# Minibinder variants against a Dysgonomonas peptidase S49 domain-containing protein

Target sequence: MNPYTQLVSILSSPSARFYCNEAEIVSALVSVMKFIDVAHVTEEQFPSYKTQVASIFGVVNPITQEKEIHVTTDYASQEVTPGSLAYYPIMGMILSDSRWWFSSKQFVKDLQAAEANPMVNAHFLHIKSGGGEAWYMDRVAETLQSLKKPIYSFVEKVAASAAYYIGVHGATIKASTQNDLIGSIGTLIDSLNFMPYFEKLGIERIREVATKSDLKNKKYEDLYNGKPEQFIREELDPLQQQFEAAVRAARPQLNDLPDDDPVFRGESYYASPPAIDNKLIDGLTTFEEALYEADTMGKEWAQLQRNRKSLMSYI

Starting binder sequence: SEELWKEFRKLLKELEKLEVILVPMIEEFHRIGYSKVKPEEYEEYQGYRKRFFEVFIEMSEILAKIAAE

Backbone model:
């Protein structure tokens, strides 16, 4: 398996639902084809997600060394500097389980490891993503909501759909420029329909179900035949409601918006003014300033824990 | 073969051009809200989206041919 075959398989699956800006799907498909053209690679030559994002860590290191801010991607290691920030690059397509794309399942494990690590003071999310697969996002949100260490969300260019679903859990969420794209609190299906291609080849589809199995795959058949109503009601709308509920829980400032506000109907916003005006984010910042703010936040949390421990020793 | 890779690169250039058109259209539609998109603009978008996936499928077929060599 490789990142191309994994992405095509998920996009072709009737079980694949997305919290995704469609631009992310388009860009991911182009990126895979560009990589194939350059490398002429076989499956074993595709770099893992960790390898692909390692170049970002090379840019972070000079900034962190100059400012004496310590970041780590070795989430469980106690060999890191005390007071480190757990650094999470959330770049590109989000899948539930992947070696080559950002993995929601792996993210949950990494968050739990960093949360348990006494050397880590805070979680720093570096987001540049239009979203991805909806599956497992409820577990991601549940994990983020359970964390006691502070979360800082920094958006570079885009935090849309599943990426905003993650980023909204930041005690602070700030964007890099006024033109960053924020929000897209919406649910869609984007499935490749190969039937027109097979019909051009003269391949005939013959499909029958047992008399009692009349509902087997019926909502998917209806979807592909232009009758989407049952699929929308039963598959997409519950995921939309889960997304909206998680966002409102993580960011109470949004609770003043009516249930039918465009914010909750899948609209996206430039970071400034409209995302700030709608309370979707806290403001604009730079990457270096975001690291300082996250480091300060972590140190304050750590001091609060020491103060609580001292108080408990008198009780 | 070199001929299959040349065809793949031709299609990749078309795929990239379609990306440059589609991504800004998608981002604008999200910004203003899909309900506010004019029908003719939405139809144009659907035409580009259809062509994008047609090109992607053709490129996938070329990769299958290359793998069979």
């Amino acid at each position: 398996m490789n990142p191309y075959t994994q992405l095509v398989s998920i996009l072709s699956s009737p079980s694949a639902r997305f919290y995704c800006n469609e631009a992310e799907i388009v860009s991911a498909l182009v990126s895979v084809m560009k990589f194939i053209d350059v490398a002429h690679v076989t499956e074993e030559q595709f770099p893992s997600y960790k390898t692909q994002v390692a170049s970002i860590f090379g840019v972070v290191n000079p900034i962190t060394q100059e400012k004496e801010i310590h970041v780590t991607t070795d989430y469980a290691s106690q060999e890191v500097t005390p007071g480190s920030l757990a650094y999470y690059p959330i770049m590109g397509m989000i899948l539930s389980d992947s070696r080559w794309w950002f993995s929601s399942k792996q993210f949950v494990k990494d968050l739990q490891a960093a949360e348990a690590n006494p050397m880590v003071n805070a979680h720093f999310l570096h987001i540049k993503s239009g979203g991805g697969e909806a599956w497992y996002m409820d577990r991601v949100a549940e994990t983020l909501q359970s964390l006691k260490k502070p979360i800082y969300s920094f958006v570079e260019k885009v935090a849309a759909s599943a990426a905003y679903y993650i980023g909204v859990h930041g005690a602070t969420i700030k964007a890099s420029t006024q033109n960053d794209l924020i929000g897209s609190i919406g649910t869609l299906i984007d499935s490749l329909n190969f039937m027109p291609y097979f019909e051009k080849l003269g391949i005939e589809r013959i499909r029958e179900v047992a008399t009692k199995s009349d509902l087997k795959n019926k909502k998917y058949e209806d979807l592909y035949n232009g009758k989407p109503e049952q699929f929308i009601r039963e598959e997409l709308d519950p995921l939309q409601q889960q997304f909206e509920a998680a966002v409102r829980a993580a960011r109470p400032q949004l609770n003043d918006l009516p249930d039918d506000d465009p914010v909750f109907r899948g609209e996206s916003y430039y970071a400034s003014p409209p995302a700030i005006d709608n309370k979707l984010i806290d403001g604009l910042t730079t990457f270096e300033e975001a690291l300082y703010e996250a480091d300060t936040m972590g140190k304050e949390w750590a001091q609060l824990q020491r103060n609580r421990k001292s108080l408990m020793s008198y009780i | 073969s070199e001929e299959l890779w040349k065809e793949f690169r031709k299609l990749l250039k078309e795929l990239e051009k379609l990306e440059v058109i589609l991504v800004p259209m998608i981002e604008e539609f999200h910004r203003i809200g899909y309900s506010k998109v004019k029908p003719e603009e939405y139809e144009e978008y659907q035409g580009y989206r259809k062509r994008f996936f047609e090109v992607f499928i053709e490129m996938s077929e070329i990769l299958a041919k290359i793998a069979a060599e």

All structures and outcomes here are computed, with nothing measured at the bench.

## 1. E27D and I57V

If you make E27D and I57V in the starting binder, predicted binding goes up. On binder helix 1, the shorter Asp27 trades packing against target Leu181 for a hydrogen bond to target Asn21. On helix 2, Val57 rests on target Tyr197, whereas isoleucine meets target Phe194. Either substitution could supply the gain, and both carry forward into the new parent.

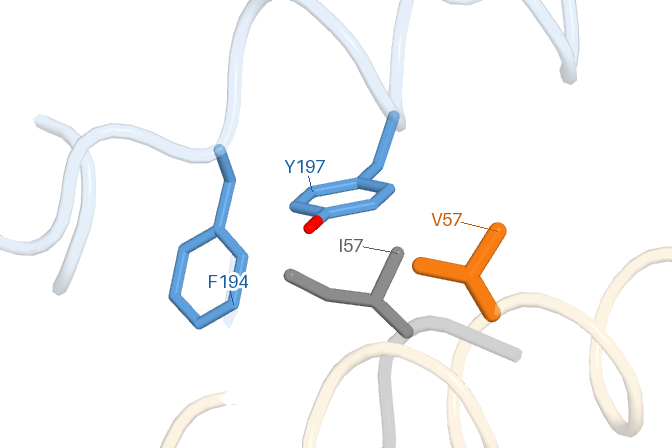
I57V beside target Phe194 and Tyr197, with the old side chain gray, the new one orange and target residues blue. In every panel, a dashed line is a polar contact in that particular model; the discussion ignores those that don't recur across predictions.

## 2. L15P, Y45F, E54D and M59P

As I read the prediction, L15P, Y45F, E54D and M59P together are a large loss for binding. The variant has no reliable placement. In the parent, Leu15 and Met59 both touch target Met33, Tyr45 hydrogen-bonds to target Glu22, and Glu54 meets target Tyr197. A proline in each helix plausibly disrupts the backbone, though the missing tyrosine hydroxyl may also matter.

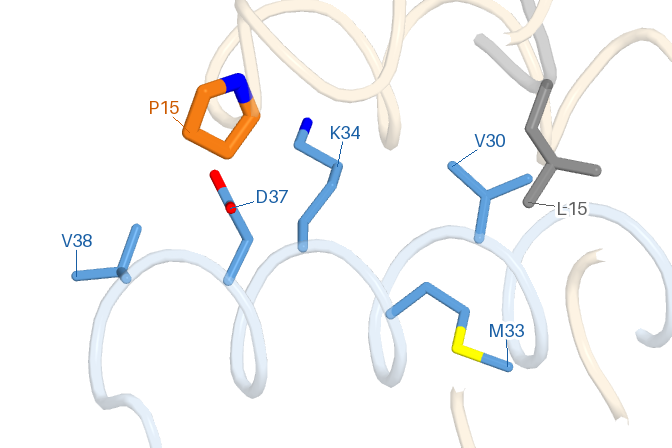
L15P, overlaid on the parent's pose, near target Val30 and Met33.

## 3. Y45I and F52D

The expected effect of Y45I with F52D is much weaker binding. No dependable complex emerges. The parent's Phe52 covers target Val26, Leu29 and Val30, a nonpolar patch where burying aspartate should be costly. Ile45 also cannot make the hydrogen bond to target Glu22, so the blame may be shared.

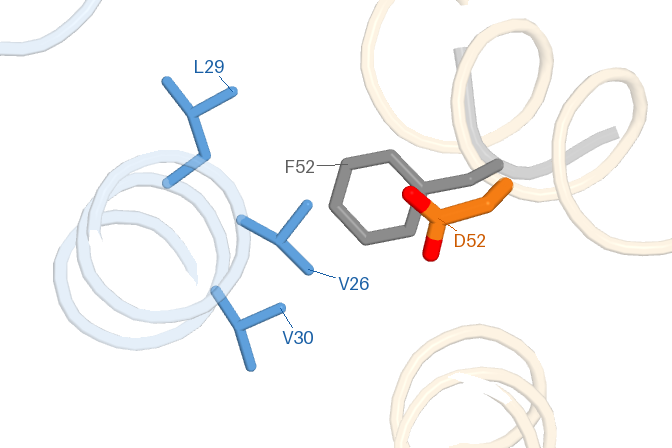
F52D, overlaid on the parent's pose, with target Val26, Leu29 and Val30.

## 4. L12E

If you make L12E, modelled binding drops sharply. The parent's Leu12, on helix 1, lies against target Met33, Lys34 and Asp37. The variant's position is uncertain, but glutamate probably spoils this packing and brings a negative charge too near target Asp37.

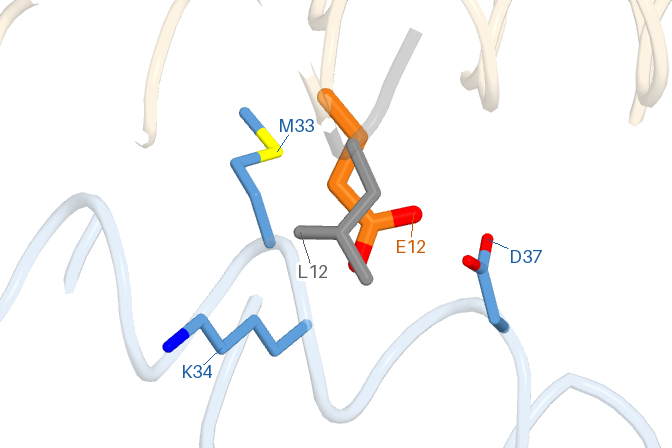
L12E beside target Met33, Lys34 and Asp37.

## 5. E19R

The way I see it, E19R is a loss for predicted binding. On binder helix 1, Glu19 lies along target Val26 and Val30 and hydrogen-bonds to target Ser27. Arginine touches all three but lacks that bond, which suggests that the carboxylate adds something beyond packing. Binder Arg49 also loses contact with target Leu192.

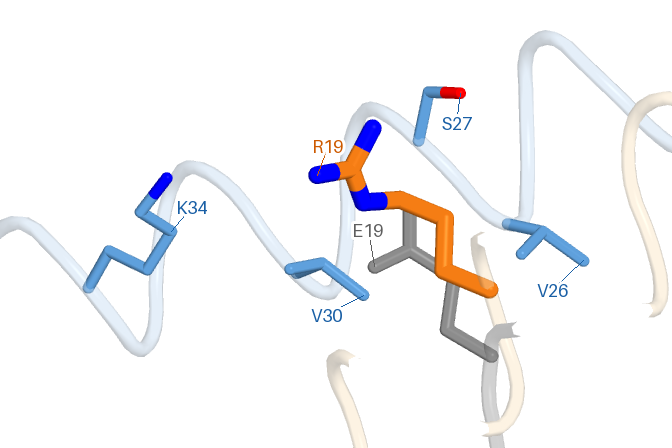
E19R with target Val26, Ser27, Val30 and Lys34.

## 6. V23A and M59S

The computed effect of V23A with M59S is that binding gets far weaker. The bound arrangement becomes unclear. In the parent, Val23 on helix 1 meets target Ala23, and Met59 on helix 2 meets target Met33. Both substitutions remove nonpolar surface, a likely cause, but their effects cannot be separated.

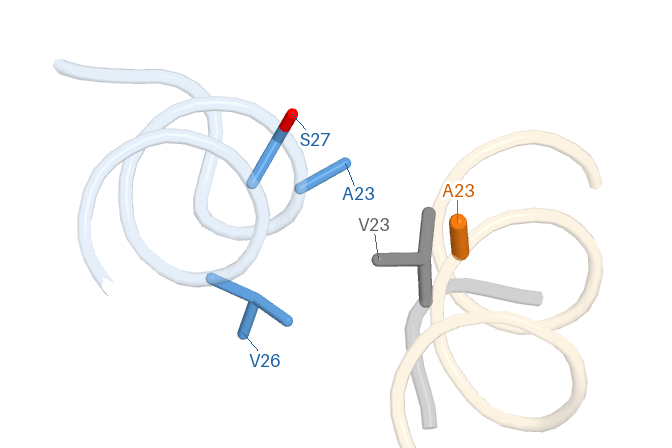
Binder V23A near target Ala23, Val26 and Ser27.

## 7. H30S, Y34W, S35E and E41K

Make H30S, Y34W, S35E and E41K together, and predicted binding rises. Late in binder helix 1, His30 only grazes the target, whereas Ser30 forms a backbone-to-backbone hydrogen bond with Ser268 in a target loop. A smaller side chain may let the main chains approach. Binder Arg31 also gains packing against target Tyr270, and binder Ser60 a hydrogen bond to target Tyr4.

The other substitutions offer no evident benefit. Binder Trp34 and Lys41 make no lasting target contact, and Glu35, in the binder's loop, sits near the like charge of target Glu267. All four carry forward into the new parent.

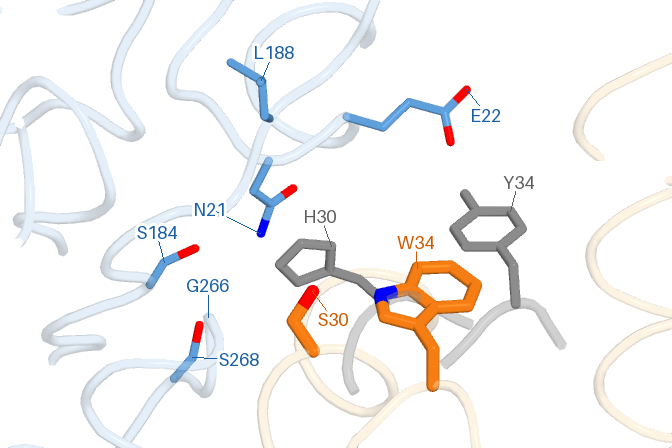
H30S and Y34W with target Asn21, Glu22, Ser184, Gly266 and Ser268.

## 8. S30H

I read the reversion S30H as a loss for modelled binding. Histidine hydrogen-bonds to target Ser184, Thr187 and the Gly266 backbone, but the main-chain bond to target Ser268 disappears, as does binder Arg31's packing against target Tyr270. This single substitution supports a role for Ser30 in the preceding gain and shows that new hydrogen bonds need not improve a design.

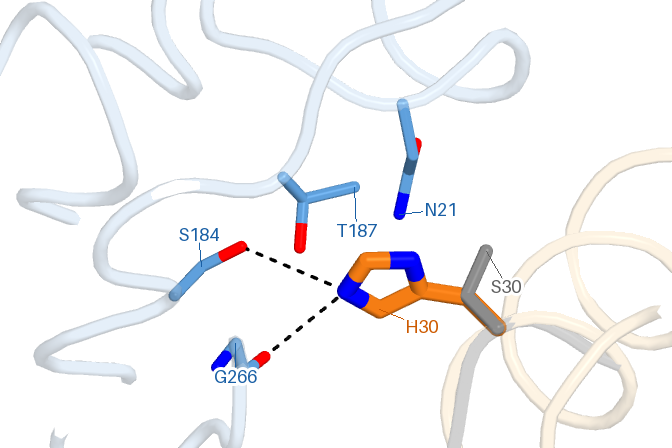
S30H, with the parent overlaid on the new pose, near target Ser184, Thr187 and Gly266.

## 9. L63Y

The predicted effect of L63Y is that binding gets much stronger. Near the end of binder helix 2, Leu63 touches target Met33 and Ile36. Tyrosine keeps the Ile36 contact and exchanges Met33 for target Tyr4, plausibly because its broad ring reaches farther. At the other end of the interface, binder Ser30 adds a hydrogen bond to target Ser268, while binder Arg31 meets target Leu181 and hydrogen-bonds to target Tyr270. The whole binder may therefore be seated better. This variant becomes the parent.

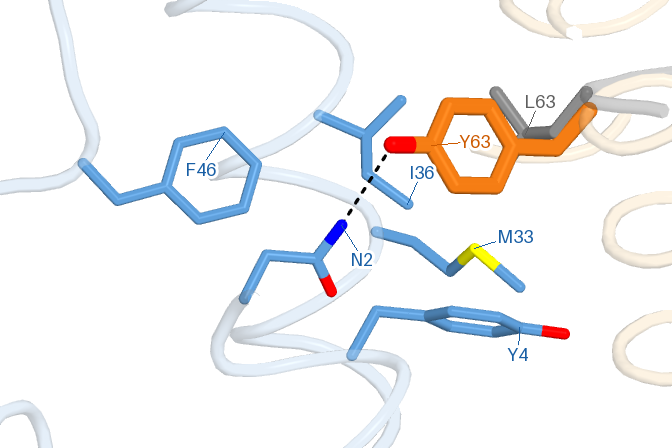
L63Y among target Tyr4, Met33 and Ile36.

## 10. R9A, Y45D, R49M and E54K

If you combine R9A, Y45D, R49M and E54K, computed binding falls steeply. No trustworthy pose remains. The substitutions remove the parent's salt bridges from Arg9 to target Asp37 and from Arg49 to target Glu22. They also replace Tyr45, another partner of that glutamate, with a potentially repelling acid. These losses seem likelier causes than the change at binder Glu54, which only skims target Lys200.

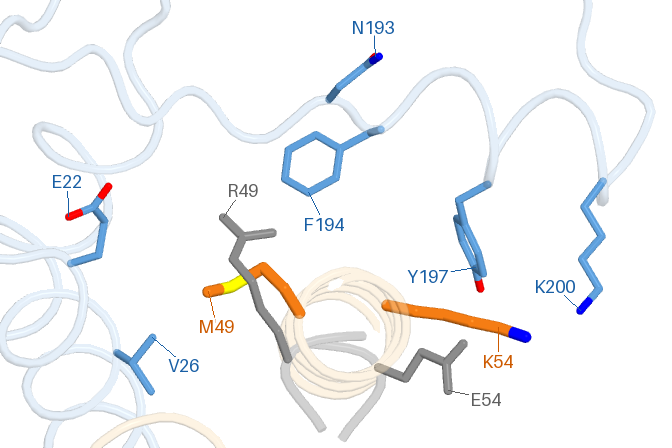
R49M and E54K with target Glu22, Asn193, Tyr197 and Lys200.

## 11. Y63V

To my eye, Y63V is a large loss for predicted binding. Valine still touches target Ile36 but no longer reaches target Tyr4. Farther away, binder Ser30 loses a hydrogen bond to target Ser268, binder Arg31 leaves target Leu181, and binder Arg49 releases the backbone of target Asn193. With leucine and valine both trailing tyrosine, hydrophobicity alone appears insufficient here.

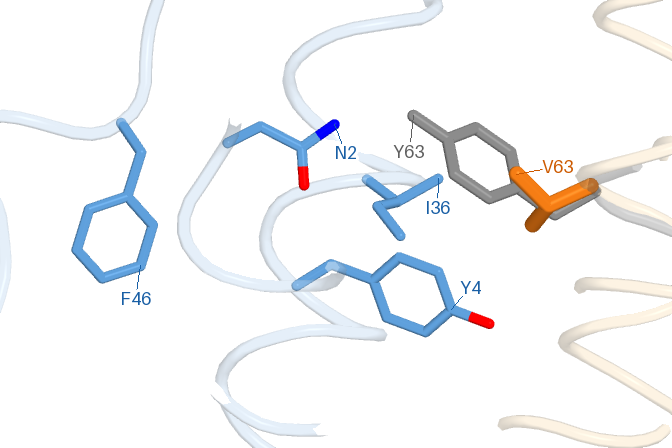
Y63V beside target Tyr4 and Ile36.

## 12. K50M, F52H, V57T and Y63N

The expected result of K50M, F52H, V57T and Y63N is far weaker binding. The variant cannot be placed with confidence. Binder Phe52, Val57 and Tyr63 all become more polar, probably undermining helix 2's packing around target Leu29, Leu201 and Ile36, respectively. Binder Lys50 has little contact to lose, but no single cause is isolated.

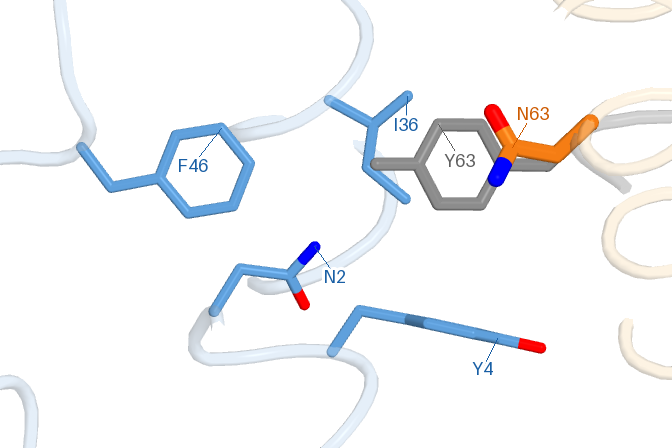
Y63N, overlaid on the parent's pose, near target Tyr4 and Ile36.

## 13. E19F and S30H

If you make E19F and S30H, predicted binding goes down a long way. Phe19 keeps the packing against target Val26 and Val30 but, like arginine, lacks the hydrogen bond to target Ser27. His30 makes several hydrogen bonds yet again loses the main-chain pairing with target Ser268. The bonds from binder Asp27 and Arg31 to target Asn21 and Tyr270 also vanish. Both substitutions plausibly contribute.

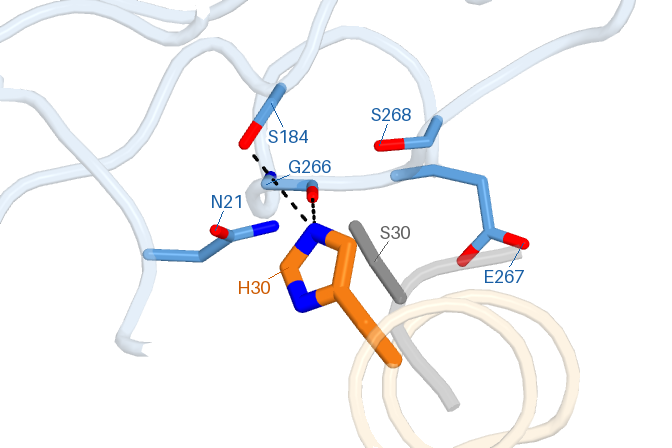
S30H with target Asn21, Ser184, Gly266 and Ser268.

## 14. K50M and E61Q

As I see it, K50M with E61Q is essentially a non-event for modelled binding. On binder helix 2, position 50 only brushes target Tyr197, and position 61 target Lys200 and Leu201, both before and after. A new hydrogen bond from binder Arg49 to target Tyr197 brings no clear advantage, and the parent is kept.

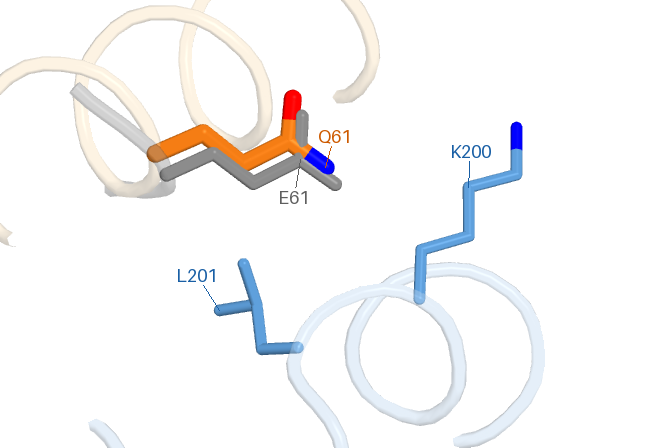
E61Q near target Lys200 and Leu201.

## 15. R9K, L15D, R31M and F53Y

The predicted effect of R9K, L15D, R31M and F53Y is much weaker binding. The docking is too uncertain to give new contacts. I suspect L15D, which puts a charge where leucine meets target Val30 and Met33. However, Met31 cannot reproduce arginine's hydrogen bond to target Tyr270, and Tyr53 adds a hydroxyl near target Leu29, Phe194 and Tyr197. Lys9 at least preserves the charge that pairs with target Asp37.

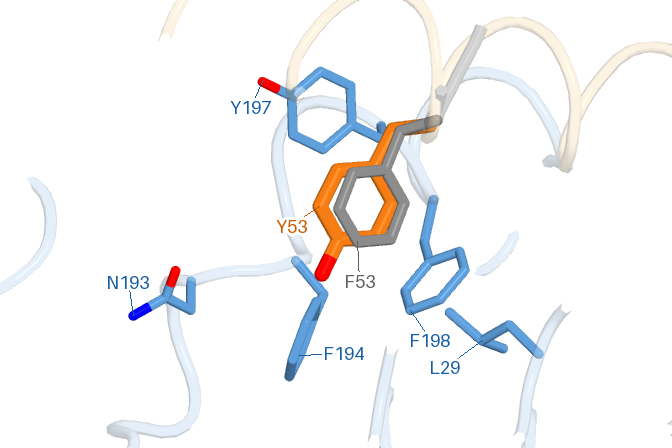
F53Y, overlaid on the parent's pose, among target Leu29, Phe194 and Tyr197.

## The resulting design and the target's preferences

Variant 9 is the best overall, with a confidently modelled interface and far better predicted binding than the start. It carries E27D, H30S, Y34W, S35E, E41K, I57V and L63Y.

Final sequence: SEELWKEFRKLLKELEKLEVILVPMIDEFSRIGWEKVKPEKYEEYQGYRKRFFEVFVEMSEIYAKIAAE

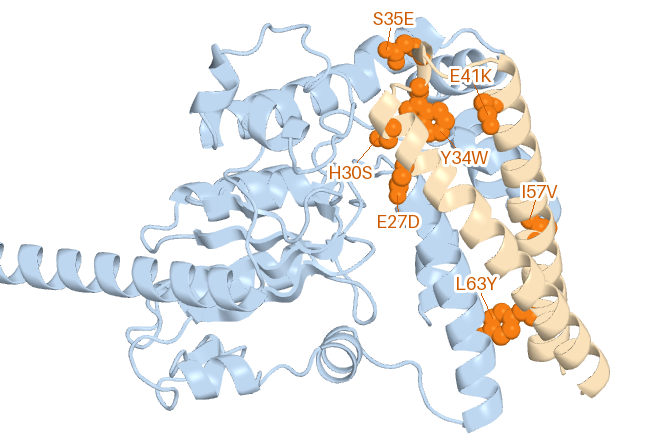
The final complex, with the target pale blue, the binder pale orange and side chains that differ from the start as orange spheres.

The predictions favor a nonpolar face spanning both binder helices. Binder Trp5, Phe8, Leu12, Leu15, Val23, Phe52, Phe56 and Met59 cover the helical target surface from Ala23 to His40, while binder Phe53 and Val57 meet the patch around target Tyr197. Of these, only Leu12 is tested alone. At binder position 63, tyrosine reaching target Tyr4 and Ile36 is strongly preferred to leucine or valine.

Around that face, they favor specific polar partners: binder Glu19 for target Ser27, and a small Ser30 whose backbone pairs with target Ser268. With less direct support, they also favor binder Arg9 for target Asp37, Asp27 for target Asn21, Arg31 for target Tyr270, and Tyr45 and Arg49 for target Glu22. Binder positions 50 and 61 tolerate the substitutions tried.

The predictions disfavor charged or small polar residues in the nonpolar face and, by inference, prolines within the helices. They also disfavor histidine at binder position 30 and replacements for binder Glu19 that keep its packing but give up its hydrogen bond.